Target sequence: MNTMGNGFELLLADDDQDDCLFFEEALLELSVSAGLTTVNNGEALLKLLSENNRKLPNALFLDLNMPRKNGADCLVEIRQCNNLKELPIIIYSTSYNPEIANMLFEQGANYYIRKPKTFSNLKKVILRAIELVKGEHNRPPTKDLFLIQP

Starting binder sequence: MLEEVEELIQEYLSNGYLDESDLDLIFDDDELFEIFLEALLEYAGERVSPREIKYIMRRYRKEKKRRRQ

Structure prediction before any mutation:
């Protein structure tokens, strides 16, 4: 059982404290049973994922613009680890550039969320991401499902 | 909701509570932004939820500051 709560655990890596608090609030308002752990930089993320006694989260939401080690570098390192190859990774970024998004997909990201402009849409994309992760636990994602929109 | 918050901001400006030319100064200073945000929340009353206003305004502030870099 991979749990820190009710059996479905999310990890958010984002250095923006407002975005972390809003993500938590959005998750609390959704009718889903999921726990949340947050880390605020890439080095803390990779340290947490490398801990021998820690059960892996069911999904990682990964901000690109983090200090010291950015999200793209974290993605590459995570996918080089055999025990992390199946971790669902959702990119969680304020912007969307199709060339960068395609590069991240080719590097092993499962989904991409452009941080929405409204809180109501934030709830929708988080719910959609959770549904996709639960529906794809035994299959890799395809390019046509990569960009999650509200 | 986004349109509703944009309308509130325009209404706030048109009523003279704040000069549009001062918005850059307000967005560049953490203390001034928080004072502005609280005033906007009070002005809005129950027309739009505080959480929605806070989220939209903090997102907008970050986008505006990023574009000036």
């Amino acid at each position: 059982m991979n749990t820190m709560g009710n059996g479905f655990e999310l990890l958010l890596a984002d250095d923006d404290q407002d975005d972390c608090l809003f993500f938590e609030e959005a998750l609390l308002e959704l009718s889903v049973s999921a726990g949340l752990t947050t880390v605020n930089n890439g080095e803390a993320l990779l340290k947490l994922l490398s801990e021998n006694n820690r059960k892996l989260p069911n999904a990682l939401f990964l901000d690109l613009n983090m200090p010291r080690k950015n999200g793209a570098d974290c993605l590459v390192e995570i996918r080089q680890c055999n025990n992390l190859k199946e971790l669902p990774i959702i990119i969680y970024s304020t912007s969307y550039n199709p060339e960068i998004a395609n590069m991240l997909f080719e590097q092993g990201a499962n989904y991409y969320i452009r941080k929405p402009k409204t809180f109501s849409n934030l709830k929708k994309v988080i719910l959609r991401a959770i549904e996709l992760v639960k529906g794809e636990h035994n299959r890799p994602p395809t390019k046509d499902l990569f960009l999650i929109q509200p | 909701m986004l349109e509703e918050v944009e309308e509130l901001i325009q209404e706030y400006l048109s009523n003279g509570y704040l000069d549009e030319s001062d918005l850059d100064l307000i967005f560049d200073d953490d203390e001034l932004f928080e004072i502005f945000l609280e005033a906007l929340l009070e002005y809005a009353g129950e027309r739009v939820s505080p959480r929605e206003i806070k989220y939209i305004m903090r997102r907008y502030r970050k986008e505006k500051k990023r574009r000036r870099q």

The target was a response regulatory domain-containing protein from Bacteroidota, and the binder was a 69-residue minibinder. The site joined an acidic stretch of the target, from Asp16 to Glu29, to its segment from Arg114 to Lys124, with Phe22 and Phe119 offering nonpolar surface. The binder initially engaged it mainly through helix 4. All structures, and the effects of each sequence change, were computed rather than measured.

Leu2Phe + Tyr55Ile + Arg58His was predicted to weaken binding greatly relative to the starting design, the initial running best. Binder Tyr55 had lain against target Phe22, Pro116 through Phe119 and Leu122, and hydrogen-bonded to the Pro116 backbone. Isoleucine has neither the ring nor the hydroxyl, a plausible cause, although no reliable pose emerged and the mutations could not be separated.

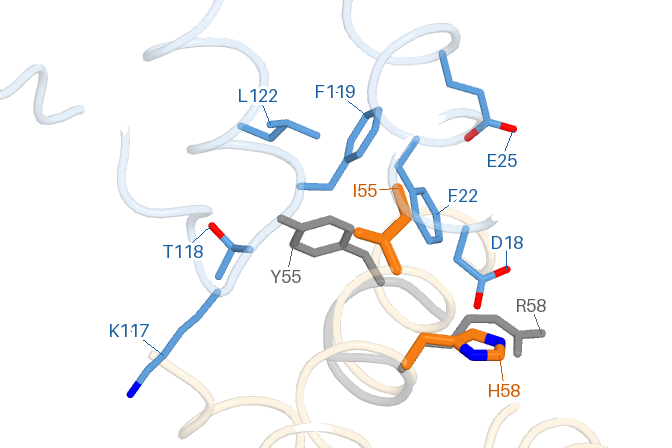
Tyr55Ile and Arg58His overlaid on the earlier pose near target Asp18, Phe22 and Phe119, with old side chains gray, new ones orange and target residues blue. These views use one predicted model apiece and draw its polar contacts as dashes; some don't hold up in repeat predictions, and the text doesn't count them.

A binder with Arg51Lys + Tyr55His + Glu63Gln was expected to bind far less avidly than the running best. Binder Arg51 had formed salt bridges with target Glu25 and Glu29, while Glu63 had no stable contact. The pose was uncertain, but lysine kept the charge, whereas histidine may have been too short to replace tyrosine.

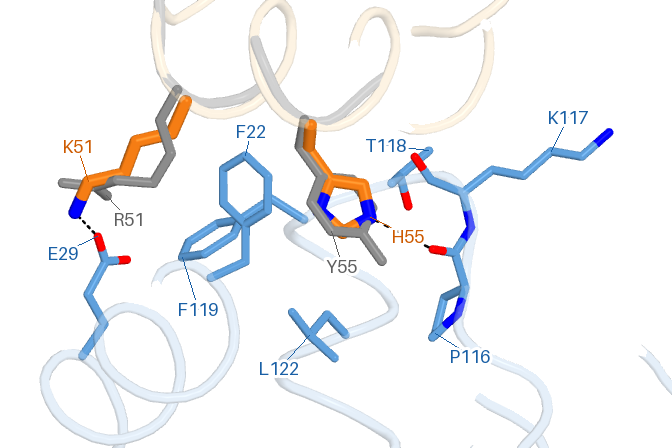
Tyr55His and Arg51Lys near target Phe22, Glu29 and Phe119.

The Leu2Asp + Leu32Asn + Phe33Tyr variant performed worse than the running best in the prediction and could not be placed reliably. Binder Leu2, in helix 1, had rested on target Lys117. Leu32 and Phe33, in helix 3, had no lasting target contact, so making them more polar may have disturbed the binder's own packing.

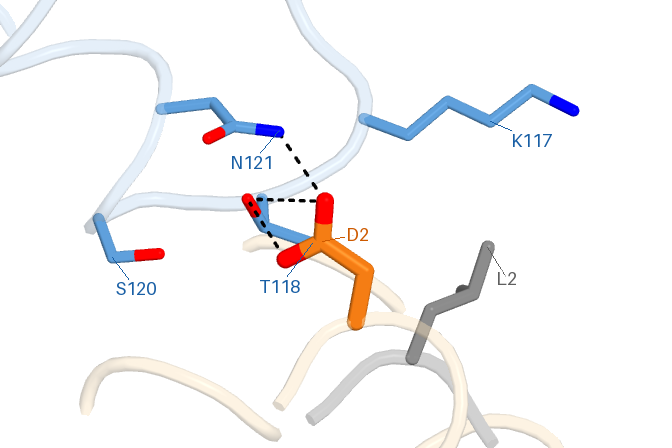
Leu2Asp near target Lys117 and Thr118.

Leu2Glu alone weakened predicted binding. The glutamate still lay against target Lys117 but formed no salt bridge, suggesting that leucine's nonpolar surface better suited the lysine's hydrocarbon stem in this pose.

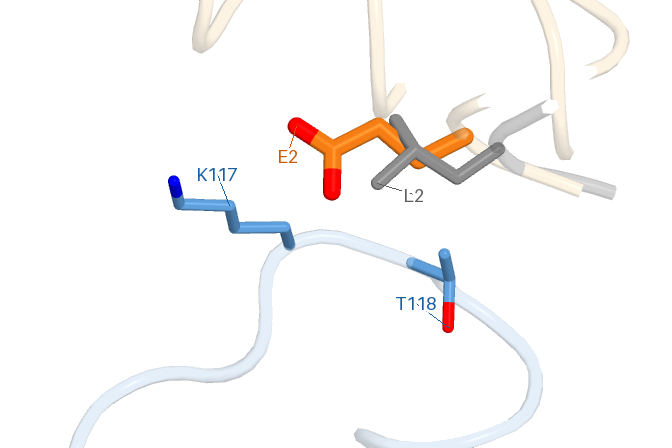
Leu2Glu near target Lys117 and Thr118.

With Leu2Glu + Tyr55Ile + Ile56Glu, the binder was expected to hold the target much less tightly than the running best, and no dependable pose was found. The loss exceeded that of Leu2Glu alone, implicating the helix 4 pair, which removed the tyrosine ring and put a charge where binder Ile56 had packed against target Thr118.

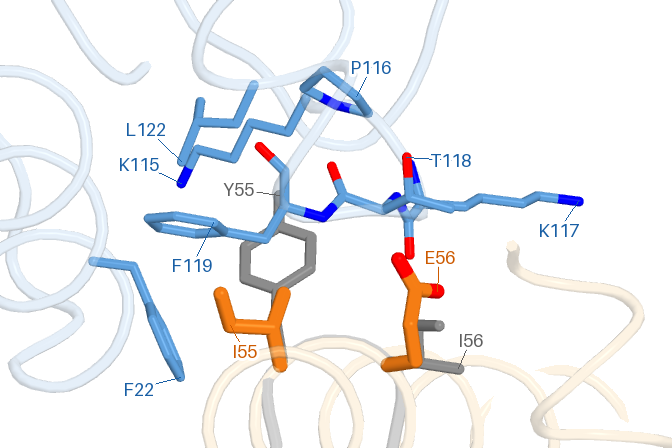
Tyr55Ile and Ile56Glu overlaid on the earlier pose near target Phe22, Thr118 and Phe119.

Arg51His + Tyr55Asp + Arg58Glu fared far worse than the running best in the model, leaving the placement unresolved. It removed two positive charges facing the target's acidic stretch, including Arg58 beside target Asp18 and Phe22, and added two carboxylates. Repulsion and lost aromatic packing could both have contributed.

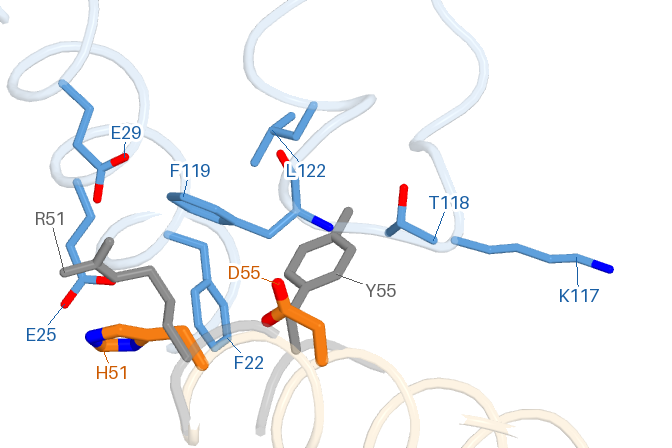
Tyr55Asp and Arg51His overlaid on the earlier pose near target Phe22, Glu25, Glu29 and Phe119.

The computed effect of Glu52Asn + Lys54Val + Glu63Thr was a large weakening of binding. Binder Glu52 had hydrogen-bonded to the backbone of target Phe119 and Ser120, whereas Lys54 only grazed target Phe22. The shorter, neutral asparagine may have missed those backbone groups, but there was no trustworthy pose to confirm this.

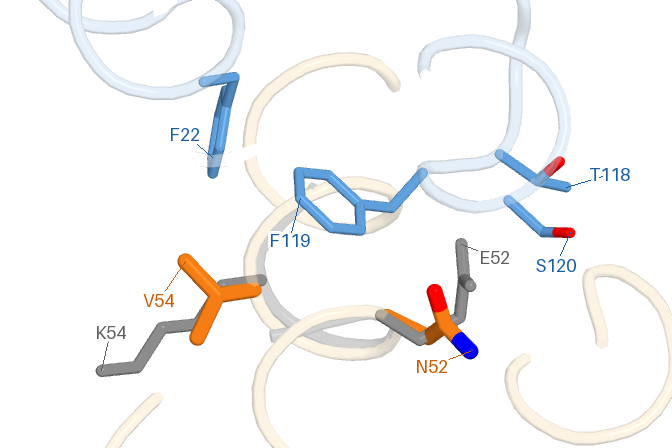
Glu52Asn and Lys54Val near target Phe22, Phe119 and Ser120.

A binder carrying Arg59His + Lys62Glu + Glu63Tyr was expected to bind more avidly than the running best, and it took over that role. Binder positions 59 and 62 lost their salt bridges to target Asp19 and Asp16, respectively; His59 rested on target Lys117, and Tyr63 made no stable contact. However, the pose shifted. The binder's Leu18 backbone now hydrogen-bonded to target Asn121, and its Glu20 met target Pro116 and the Lys117 backbone. These additions may have outweighed the losses, though no single mutation could be credited.

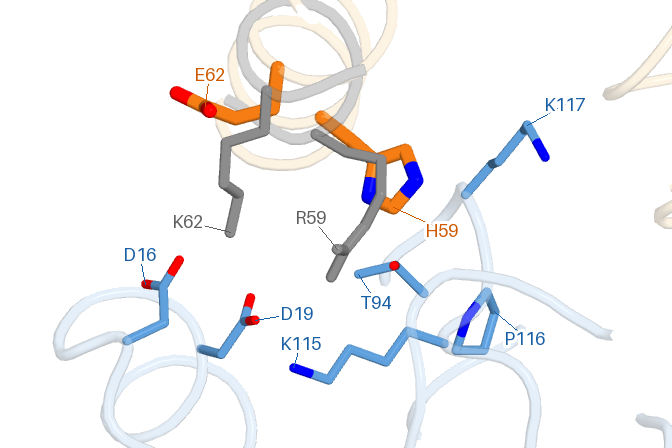
Arg59His and Lys62Glu near target Asp16, Asp19 and Lys117.

Against the target, Gly16Ser + Leu18Glu + Arg66Lys was modelled as far worse than the new running best, with no well-defined pose. Binder Gly16 and Leu18, both in a loop, had made backbone hydrogen bonds to target Ser120 and Asn121, while Arg66 only brushed target Thr94. The new side chains may have altered the loop shape those bonds required.

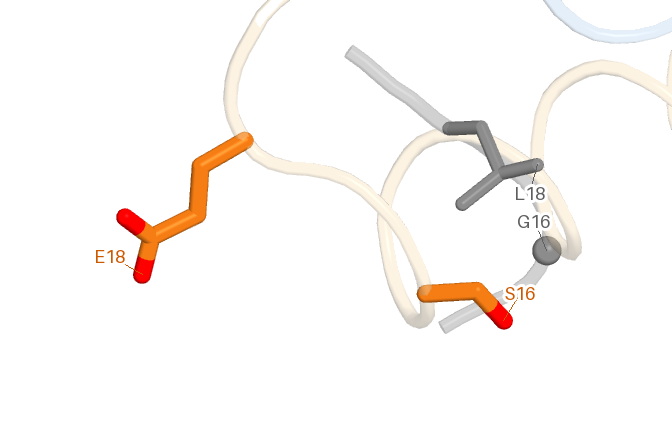
Gly16Ser and Leu18Glu overlaid on the earlier pose, with no target residue close enough to be drawn.

Glu20Arg sharply weakened predicted binding. Binder Glu20, in helix 2, had formed a salt bridge with target Arg114 and hydrogen bonds with Asn121 and the Lys117 backbone. The variant's pose was unreliable, but arginine would bring like charge to this basic patch and could not accept those hydrogen bonds.

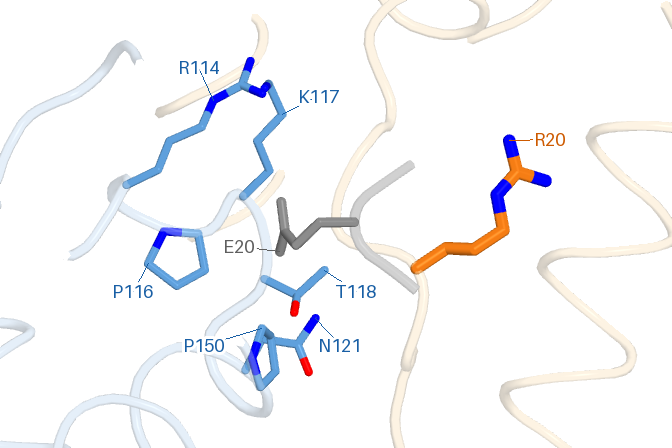
Glu20Arg near target Arg114, Lys117 and Asn121.

The Asp24Asn binder was expected to bind far less avidly than the running best and had no convincing placement. One helical turn from Glu20, binder Asp24 had paired with target Arg114 and Lys117. Because asparagine is nearly the same size, the missing negative charge was the likely cause.

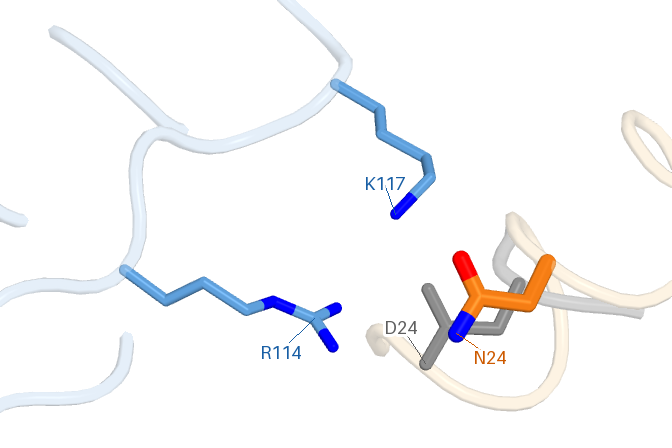
Asp24Asn overlaid on the earlier pose near target Arg114 and Lys117.

The His59Arg variant outperformed the running best in the prediction and was carried forward. The restored arginine kept contact with target Lys117, packed against Pro116 and regained the salt bridge to Asp19, probably owing to its longer reach. Binder Arg66 also gained a hydrogen bond to target Thr94, although binder Glu62 now sat near the like-charged target Asp19.

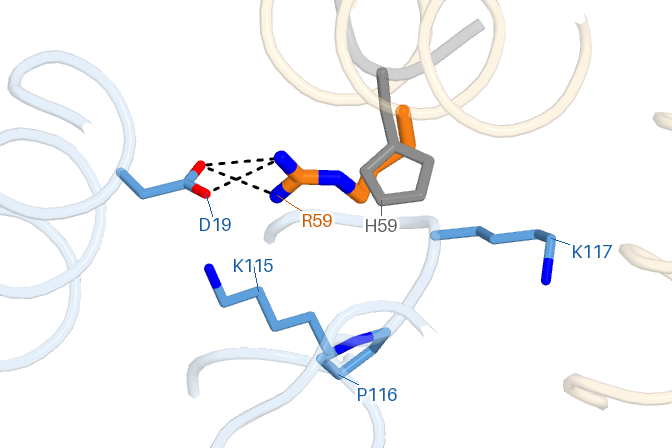
His59Arg near target Asp19, Pro116 and Lys117.

Asp24Ala + Arg58Gln + Arg66Trp was computed to weaken binding greatly. Binder Ala24 lost both salt bridges, Gln58 traded salt bridges with target Asp16, Asp18 and Asp19 for a hydrogen bond to Asp19, and Trp66 lost the hydrogen bond to target Thr94. A new pairing of binder Glu20 with target Lys117 evidently did not compensate. The result agreed with Asp24Asn, without isolating that position.

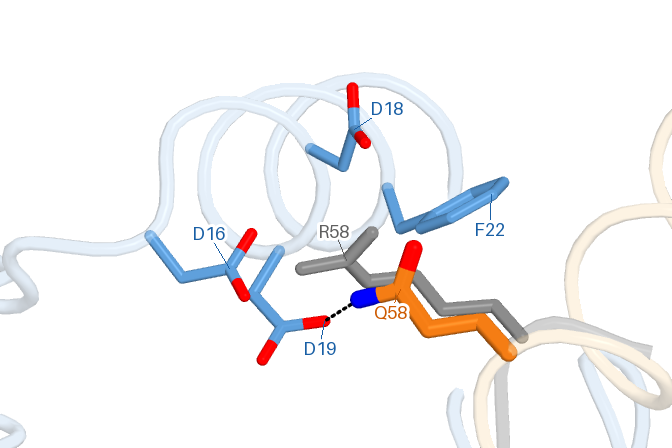
Arg58Gln near target Asp16, Asp18, Asp19 and Phe22.

With Glu52His, the expected avidity fell far below that of the running best, and the pose became uncertain. This single mutation isolated binder Glu52. As with asparagine earlier, a side chain lacking the carboxylate was probably a poor partner for the backbone amides of target Phe119 and Ser120.

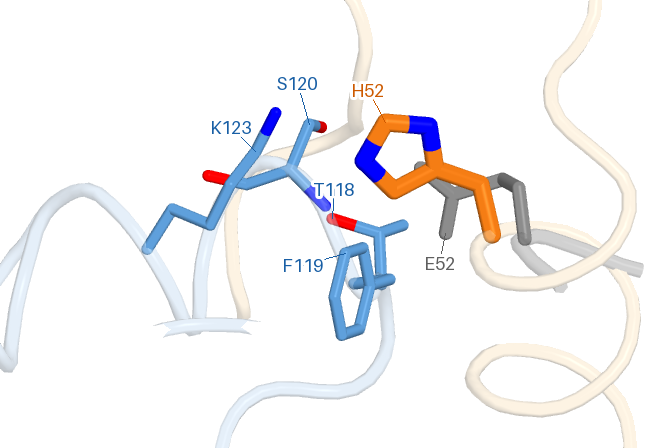
Glu52His overlaid on the earlier pose near target Thr118, Phe119 and Ser120.

Leu2Glu + Arg58Asn + Glu62Lys performed better than the running best in the model and replaced it. Binder Asn58 gave up arginine's salt bridges but hydrogen-bonded to target Asp18 and still packed against Phe22. Lys62 turned a like-charge approach into salt bridges with target Asp16, Asp18 and Asp19, the likeliest source of the gain, though it was not tested alone. Binder position 2 no longer had a stable target contact, which may explain why glutamate was now tolerated.

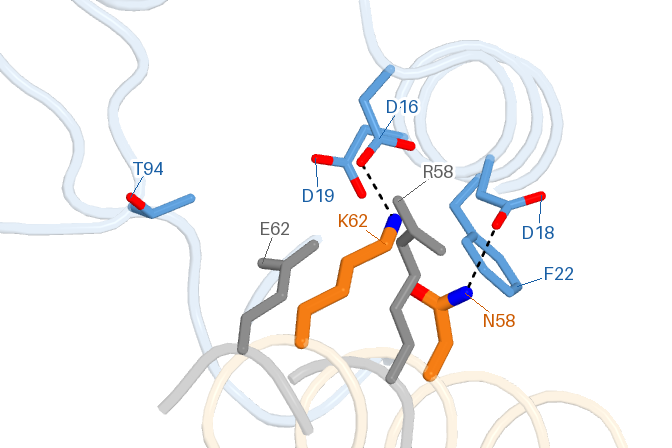
Arg58Asn and Glu62Lys near target Asp16, Asp18, Asp19 and Phe22.

Arg59Gln left predicted binding about as it was and was not adopted. Glutamine replaced the salt bridge to target Asp19 with a hydrogen bond and still packed against Lys117, while binder Asn58 and Lys62 lost their polar bonds to target Asp18. Reaching Asp19, which histidine had not done, appeared to matter more here than charge.

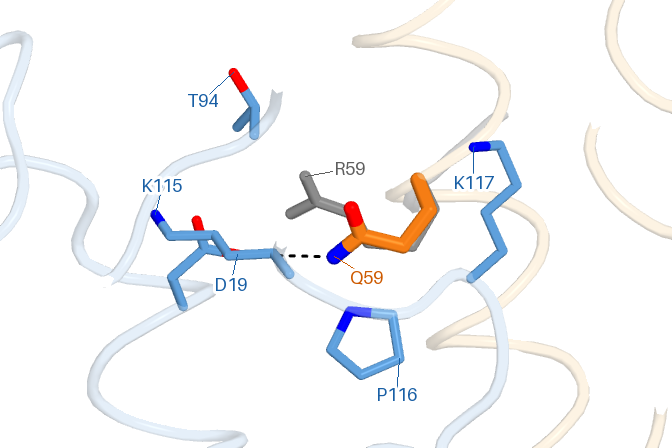
Arg59Gln near target Asp19 and Lys117.

The best design overall differed from the start by Leu2Glu + Arg58Asn + Glu63Tyr, with Tyr63 now resting on target Lys117. It had a confidently modelled interface and was predicted to bind far better than the starting design.

Final binder sequence: MEEEVEELIQEYLSNGYLDESDLDLIFDDDELFEIFLEALLEYAGERVSPREIKYIMNRYRKYKKRRRQ

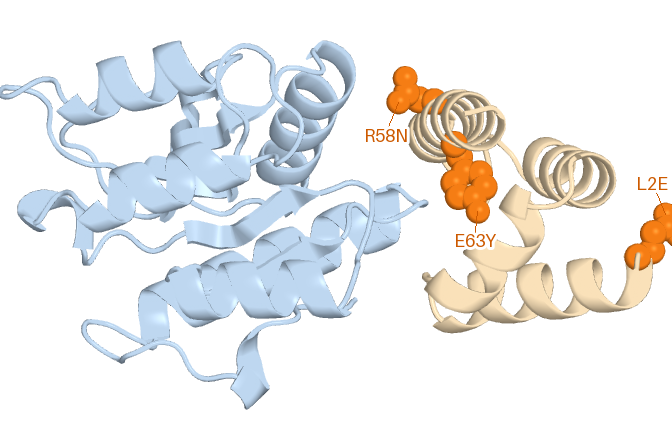
The final complex, with the target pale blue, the binder pale orange and side chains that differ from the start as orange spheres.

The predictions favored a binder that matched both charged regions of this target. Carboxylates at binder positions 20 and 24 suited target Arg114 and Lys117, and Glu52 suited the backbone of target Phe119 and Ser120; single replacements at each were very costly. The acidic stretch was best met by binder Arg51 and Lys62, with a long hydrogen-bond donor, arginine or glutamine, at 59 and room for asparagine at 58. Between these regions, the predictions favored Tyr55 against target Phe22 and Phe119, with nonpolar Ile56 beside it, although these two and Arg51 were only changed in combinations. They argued against removing the three carboxylates, shrinking Tyr55 or facing the target's aspartates with acidic side chains, and more tentatively against altering the loop at binder Gly16 and Leu18.